Client: The target is a DUF2922 domain-containing protein from Anaerococcus: MDNRKLKLYFKDASQNQKSISVDYPKTDYTPDELRSAMDRMLASNVLTTKFGTVTLKDKAELETITKRVLEIV

The starting antibody Fv, its heavy (H:) and light (L:) chains each numbered sequentially, is: VH: QVELVQSGAEVKKPGESLKISCKGSGYTSINDIIGWVRQAPGKGLEWMGEIYPHNSYAEYSPSFQGQVTISADKSISTAYLQWSSLKASDTAMYYCARHNLMGFRIPYWGQGTLVTVSS VL: DIALTQPASVSGSPGQSITISCTGTSSDVGRRLDVSWYQQHPGKAPKLMIYEDSSRSSGVSNRFSGSKSGNTASLTISGLQAEDEADYYCSSLDKDPTHFVFGGGTKLTVL

This is the structural model for those sequences.
């Protein structure tokens, strides 16, 4: 049922991308909710690339995977 | 699968200290948050505060600020709720709960720890 | 600063539908109130039933439904069964500091 992940994407000054996945997300988000969470992650400085810390919010994606079992017999 | 297992029931006298625990399994995300919920006998649920085990940052509901200490040891996936001096009014069931920054709900609860404080 | 108000009790007969209300009392204007609902049987931990106003948690019967209009959320239980007799709490996440707020709880009695 809960096959969704929220991916938050960030960039460093050299345009290298990093992301973080959030389990059991909501089905949708307001822009304010997304910006607030991403600002908290930037302030933490926990995300880095080989060129330093990330400094820019890039995008957010809700990823849903649906599987259907097909007959083979 | 996430599972939260709390330490056993406690019977204490006023003025004693106490530290109860909540051990998680399977959680490793930096976004994981462990909260504590109080339920006095026959009363409703009250959010006490929470901790991010990743960096040990704790926040408290206003009525619980300074009343308890919330801490964590991420190396053993365990959060703690601690009193330096118990009062009879601390008699309650205490639940730990797991949520995350972007979930806006509490999908995982511990089984509860009953704390009884009486002379 | 958000407060959530629920009726203290509701009752219904087996097979009936009942609705439990949850109304925000804060002057919080213009923002969506994401409401979750928890069921608690005596001596047991709360169980998440509904989140995001109307989404059912995994394994929850479709007899449970949630809705929200303006500042009032509702939990509706159709086809009441004896095991639905429990306490029900609404909840929302408040900010500054970030913390959950619970309603006072509603005791459901199945007659």
């Amino acid at each position: 049922m809960d096959n969704r992940k929220l991916k938050l994407y960030f960039k460093d000054a050299s345009q290298n991308q990093k992301s973080i996945s959030v389990d059991y997300p909501k089905t949708d988000y307001t822009p304010d909710e997304l910006r607030s969470a991403m600002d908290r992650m930037l302030a933490s400085n926990v995300l880095t690339t080989k060129f330093g810390t990330v400094t820019l919010k890039d995008k957010a994606e809700l990823e849903t995977i649906t599987k259907r079992v097909l007959e083979i017999v | 699968q996430v599972e939260l297992v709390q330490s056993g029931a406690e019977v204490k006298k006023p003025g004693e200290s106490l530290k109860i625990s909540c051990k998680g399994s399977g959680y490793t995300s930096i976004n994981d948050i462990i909260g504590w919920v109080r339920q006095a006998p026959g009363k409703g649920l009250e959010w006490m505060g929470e901790i991010y085990p990743h960096n040990s940052y704790a926040e408290y509901s206003p009525s619980f600020q300074g009343q308890v200490t919330i801490s964590a040891d991420k190396s053993i996936s365990t959060a703690y709720l601690q009193w330096s001096s118990l009062k009879a009014s601390d008699t309650a069931m205490y639940y730990c709960a797991r949520h995350n920054l972007m979930g806006f709900r509490i999908p995982y609860w511990g089984q509860g720890t009953l704390v009884t404080v009486s002379s | 600063d958000i407060a959530l108000t629920q009726p203290a009790s509701v009752s219904g007969s087996p097979g009936q539908s009942i609705t439990i209300s949850c109304t925000g009392t804060s002057s919080d204007v213009g923002r969506r109130l994401d409401v979750s609902w928890y069921q608690q049987h005596p001596g047991k931990a709360p169980k998440l039933m509904i989140y995001e106003d109307s989404s059912r948690s995994s394994g929850v019967s479709n007899r449970f439904s949630g809705s929200k209009s303006g500042n009032t959320a509702s939990l509706t239980i159709s086809g009441l069964q004896a095991e639905d007799e429990a306490d029900y709490y609404c909840s929302s996440l408040d900010k500054d500091p970030t913390h959950f707020v619970f309603g006072g709880g509603t005791k459901l009695t199945v007659l």

Consultant: Every structure and binding outcome here is a computed prediction, not a measurement.

Client: Is H:R105P expected to keep, gain or lose binding?

Consultant: It is likely to lose binding. In CDR-H3, H:Arg105 forms a salt bridge with target Asp2 and hydrogen bonds to the backbone of target Tyr24 and Pro25. With proline, no reliable complex emerges, perhaps because it donates no hydrogen bonds and constrains the loop.

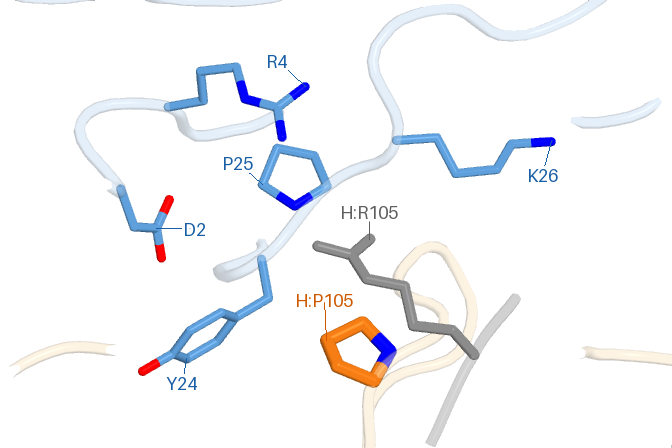
H:R105P, with the old side chain gray, the new one orange, and target Asp2, Arg4, Tyr24 and Pro25 blue. Dashes in these pictures mark polar contacts in a single prediction; some don't hold up in repeat predictions, and the text doesn't count them.

Client: Does H:I33L+H:Y52W+H:M102Y improve recognition?

Consultant: Yes, predicted recognition improves greatly, making this mutant the template for further changes. H:Tyr102 keeps methionine's backbone bond to target Tyr29 and newly reaches target Leu8, Met38 and Met41, apparently filling a hydrophobic pocket. H:Trp52 trades a hydrogen bond to target Arg40 for packing against target Ser44 and Val46. H:Leu33 only grazes that arginine, while H:Glu50 gains a salt bridge to it. No single change can take the credit.

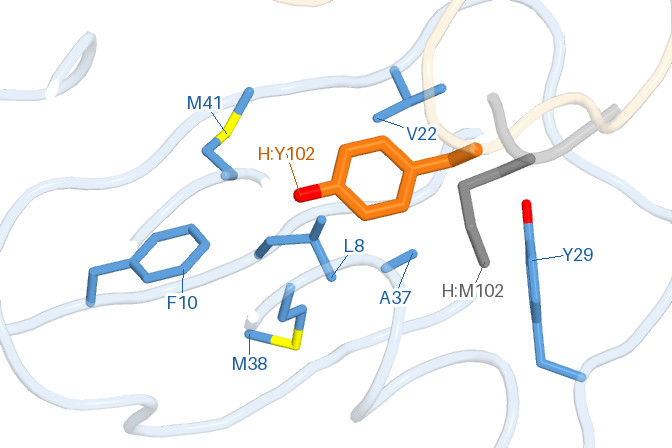
H:M102Y among target Leu8, Val22, Tyr29, Met38 and Met41.

Client: How does H:N100I+H:Y102W+H:R105F change binding?

Consultant: It severely erodes predicted binding, leaving no trustworthy pose. H:Asn100 and H:Arg105 both hydrogen-bond to the backbone of target Tyr24, which the replacement side chains cannot do, and tryptophan may overfill the pocket. These effects cannot be separated.

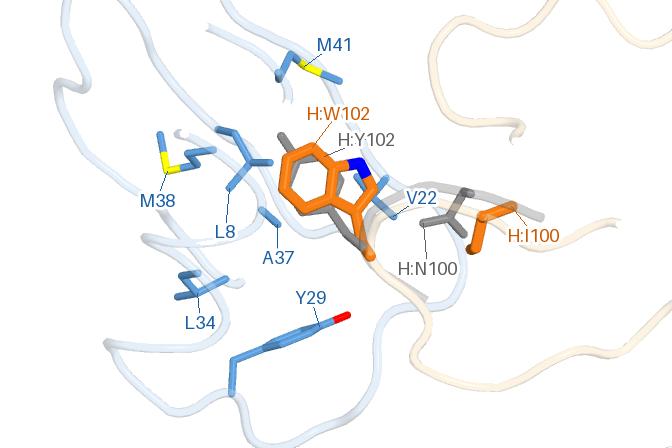
H:Y102W+H:N100I with target Leu8, Val22, Leu34 and Met41.

Client: What does H:G103D do to affinity?

Consultant: It sharply lowers predicted affinity. H:Gly103 brushes target Tyr24 and Lys26, whereas the mutant cannot be placed with confidence. A carboxylate may be costly to bury here, even near a lysine.

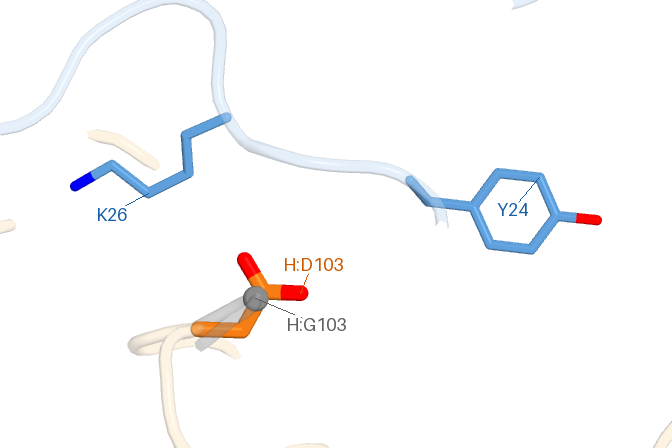
H:G103D beside target Tyr24 and Lys26.

Client: Should H:L101D+H:F104H+H:R105A keep, gain or lose binding?

Consultant: It is likely to lose a great deal. In the template, H:Leu101 rests against target Arg40 and Met41, H:Phe104 meets target Lys26 and Glu33, and H:Arg105 bonds to the target backbone. The mutant has no dependable pose, plausibly because it sacrifices hydrophobic packing and hydrogen bonds together.

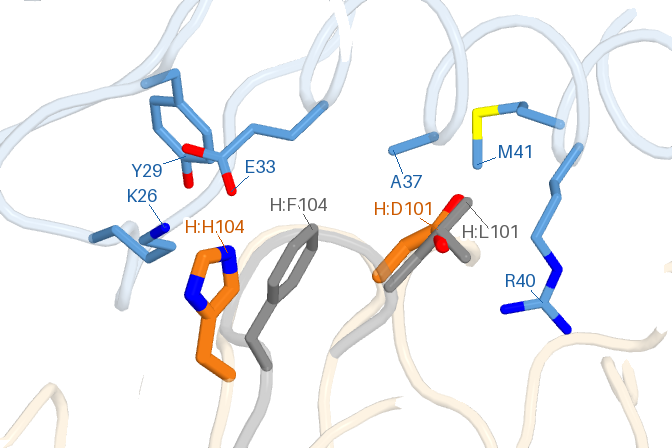
H:L101D+H:F104H laid onto the template's pose, with target Lys26, Glu33, Arg40 and Met41.

Client: Does H:W52I confer better recognition?

Consultant: No, modelled recognition becomes far worse. Isoleucine hardly reaches target Ser44 and Val46, where tryptophan packs, and H:Tyr102 loses target Leu34 and Met38. The broad ring probably helps seat neighbouring loops too.

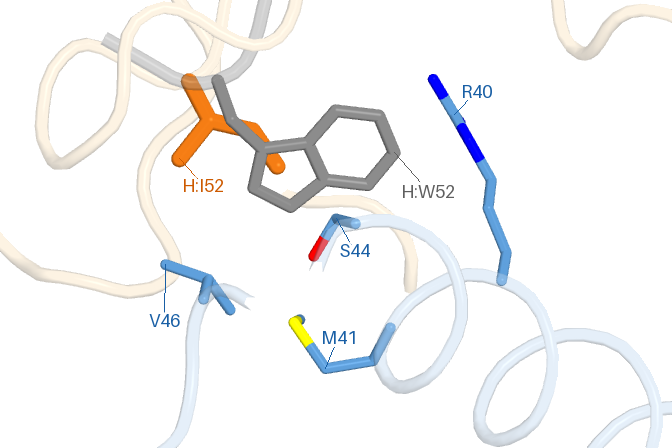
H:W52I with target Arg40, Met41, Ser44 and Val46.

Client: Briefly, how does H:L33W affect binding?

Consultant: It badly erodes predicted binding. H:Leu33 only skims target Arg40, yet tryptophan leaves no convincing complex. Direct contacts do not explain this; the bulk may displace nearby binder loops.

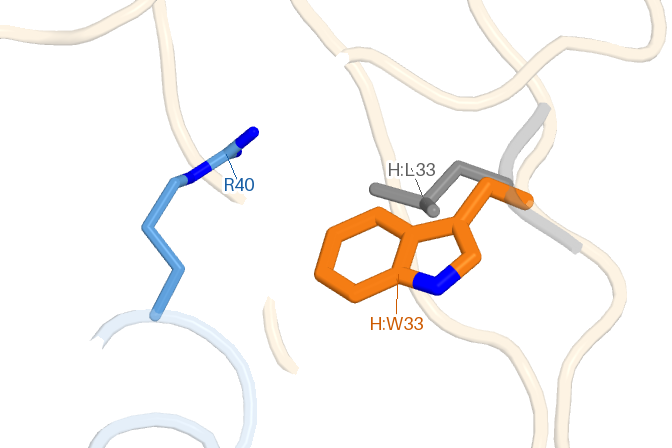
H:L33W laid onto the template's pose, beside target Arg40.

Client: What does L:P97Y do to affinity?

Consultant: It raises predicted affinity and joins the template. L:Pro97 in CDR-L3 has no steady target contact, whereas tyrosine lies against Asp32, Glu33 and Ser36 on the target's helix. That added surface seems to outweigh packing lost elsewhere, on target Leu34 and Arg40.

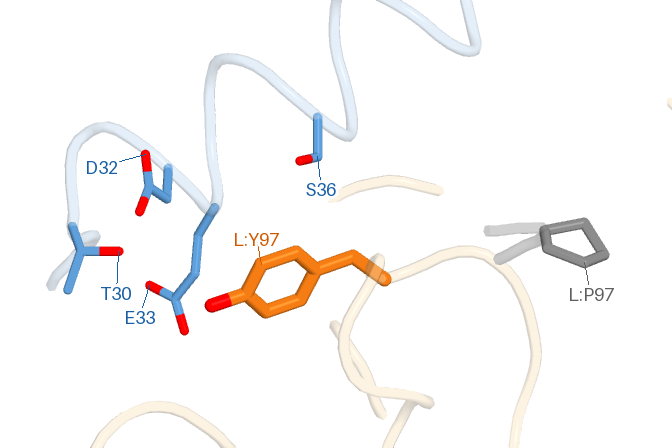
L:P97Y, with the old binder laid onto the new pose, near target Asp32, Glu33 and Ser36.

Client: Is H:R105S+L:D34I+L:Y97F expected to keep, gain or lose binding?

Consultant: A large loss is expected, with no credible pose. The changes remove the salt bridge from L:Asp34 to target Lys26, the arginine that bonds to the target backbone, and the hydroxyl of L:Tyr97. Lost polar pairing is a plausible cause, but this mutant isolates none of them.

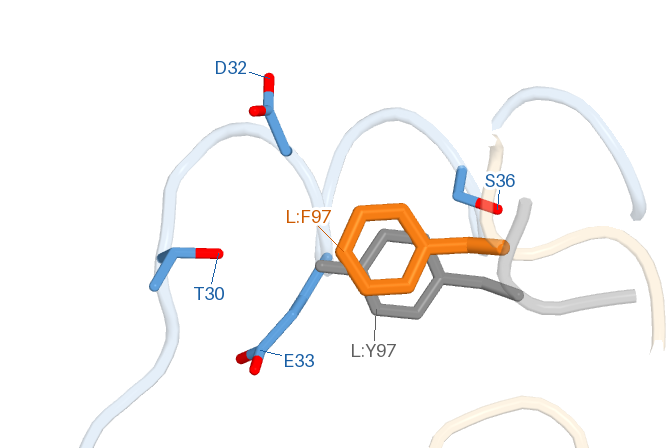
L:Y97F with target Thr30, Asp32, Glu33 and Ser36.

Client: Does H:N31Y improve recognition?

Consultant: No, predicted recognition is about the same, so the template keeps asparagine. Tyrosine exchanges a hydrogen bond to the backbone of target Ser21 for packing on target Ile20, Val46 and Leu47. Neighbouring H:Ile30 loses those last two, so gains and losses may cancel.

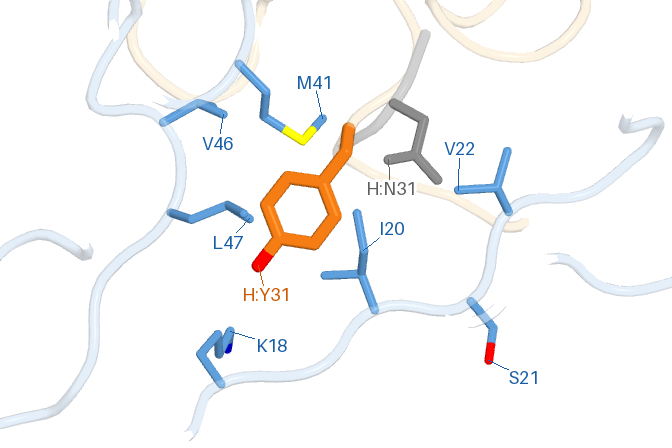
H:N31Y near target Ile20, Ser21, Val46 and Leu47.

Client: How does H:G103A change binding?

Consultant: It boosts predicted binding and enters the template. Like glycine, alanine only brushes target Tyr24 and Lys26. H:Tyr102 regains target Leu34, while H:Arg105 loses its bond to target Pro25. The contacts offer no clear explanation; the methyl group may steady the loop.

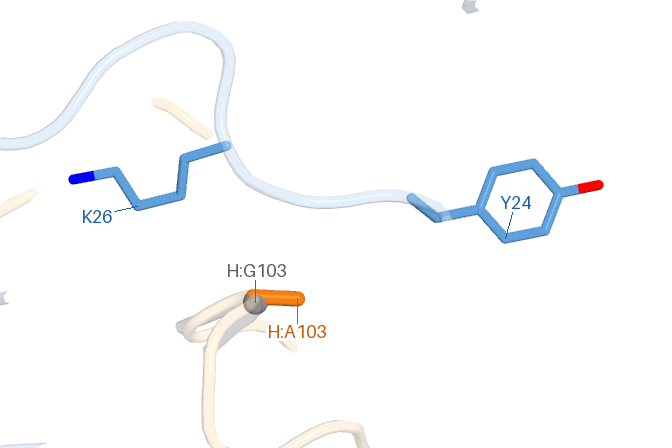
H:G103A beside target Tyr24 and Lys26.

Client: What does H:Y102L do to affinity?

Consultant: It lowers computed affinity. Leucine retains target Leu6, Leu8 and Ala37 and the backbone bond to target Tyr29. It adds packing on target Tyr29 and Glu33 but gives up target Val22, Leu34, Met38 and Met41, suggesting that tyrosine fills the pocket more completely.

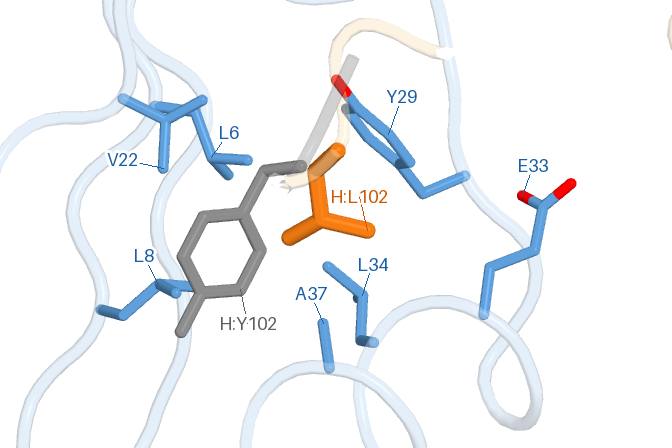
H:Y102L among target Leu6, Leu8, Tyr29, Glu33 and Ala37.

Client: Would H:N55V keep, gain or lose binding?

Consultant: It is likely to keep it, and the template stands. H:Asn55 hydrogen-bonds to the backbone of target Ser44 and touches target Val46. Valine packs against both, which apparently offsets the missing bond.

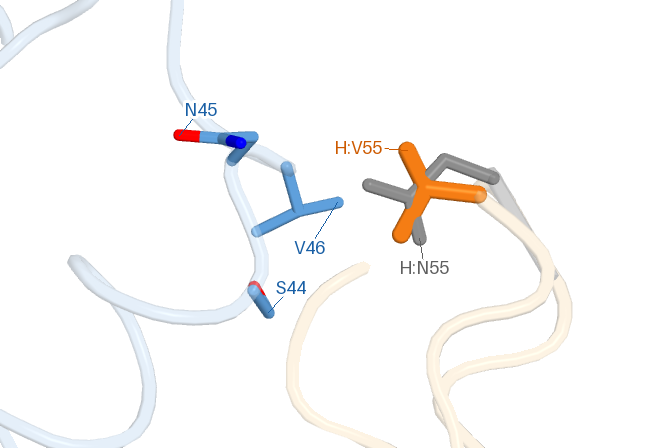
H:N55V beside target Ser44, Asn45 and Val46.

Client: Does H:A103V confer improved recognition?

Consultant: No, modelled recognition is essentially unaffected, so alanine stays. Valine adds packing against target Pro25, while H:Arg105 loses its bond to target Tyr24. Since a branched side chain fits, aspartate's trouble here probably owes more to charge than to size.

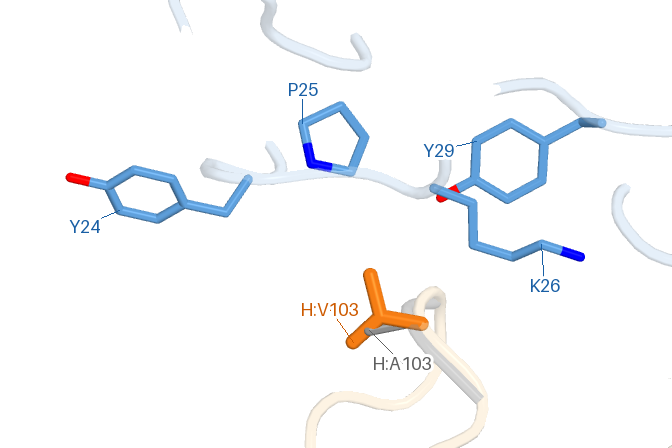
H:A103V with target Tyr24, Pro25, Lys26 and Tyr29.

Client: How does H:Y57F alter binding?

Consultant: It leaves predicted binding much as it is, and tyrosine remains. H:Tyr57 lies against target Ala43 and Ser44, and phenylalanine keeps only the serine. The hydroxyl seems to contribute little.

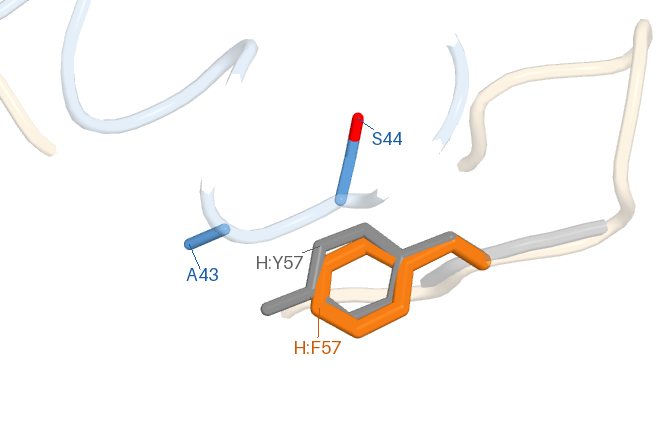
H:Y57F beside target Ala43 and Ser44.

Client: What does H:N100L do to affinity?

Consultant: It lowers predicted affinity steeply. H:Asn100 makes only glancing contact with target Val22 and Asp23; leucine grazes just the latter, and H:Tyr102 loses target Leu34. Such small shifts hardly explain the drop. Asparagine may support the shape of CDR-H3.

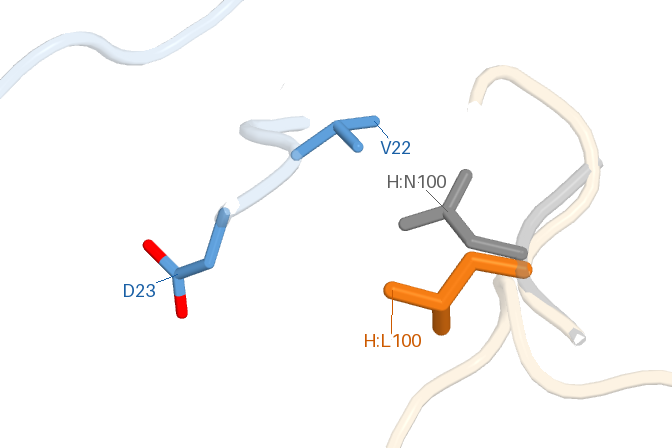
H:N100L near target Val22 and Asp23.

Client: Is L:Y97F alone expected to keep, gain or lose binding?

Consultant: It is likely to keep it, so the template is unchanged. Both rings cover target Asp32, Glu33 and Ser36, and L:Arg32 gains a salt bridge to target Asp32. The ring appears to be what matters, which points to H:R105S, L:D34I or both in the earlier combined loss.

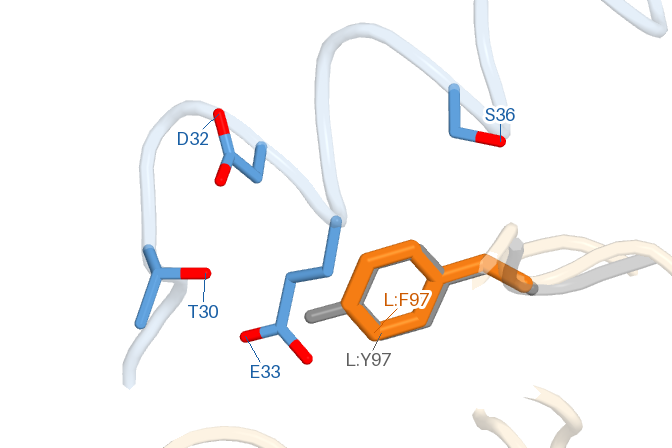
L:Y97F against target Asp32, Glu33 and Ser36.

Client: Which design ranks highest overall?

Consultant: The one carrying H:I33L+H:Y52W+H:M102Y+H:G103A+L:P97Y, predicted to bind far better than the start and with a confidently modelled interface: VH: QVELVQSGAEVKKPGESLKISCKGSGYTSINDLIGWVRQAPGKGLEWMGEIWPHNSYAEYSPSFQGQVTISADKSISTAYLQWSSLKASDTAMYYCARHNLYAFRIPYWGQGTLVTVSS VL: DIALTQPASVSGSPGQSITISCTGTSSDVGRRLDVSWYQQHPGKAPKLMIYEDSSRSSGVSNRFSGSKSGNTASLTISGLQAEDEADYYCSSLDKDYTHFVFGGGTKLTVL

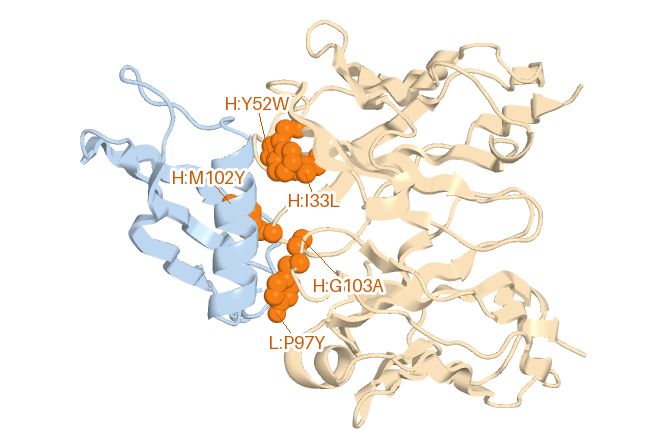
The whole final complex, with the target pale blue, the binder pale orange and side chains differing from the start as orange spheres.

Client: What does this target want from a binder?

Consultant: The predictions favor tyrosine at H:102, filling the hydrophobic pocket between the target's strands and helix, flanked by H:Leu101 and H:Phe104. They also favor tryptophan at H:52 against target Ser44 and Val46, an aromatic ring at L:97 on the helix, and a small nonpolar residue, alanine or valine, at H:103.

Polar partners surround this core in the model. H:Glu50 and H:Glu59 pair with target Arg40, L:Asp34 with target Lys26, and H:Arg105 with the backbone of target Tyr24, though only H:Arg105 is changed on its own. H:31, H:55 and H:57 tolerate the alternatives tried.

The predictions argue against aspartate at H:103, proline at H:105, smaller aliphatic residues at H:52 or H:102, and stripping several CDR-H3 contacts at once. They also disfavor tryptophan at H:33 and leucine at H:100, so a position with little target contact is not necessarily free to change.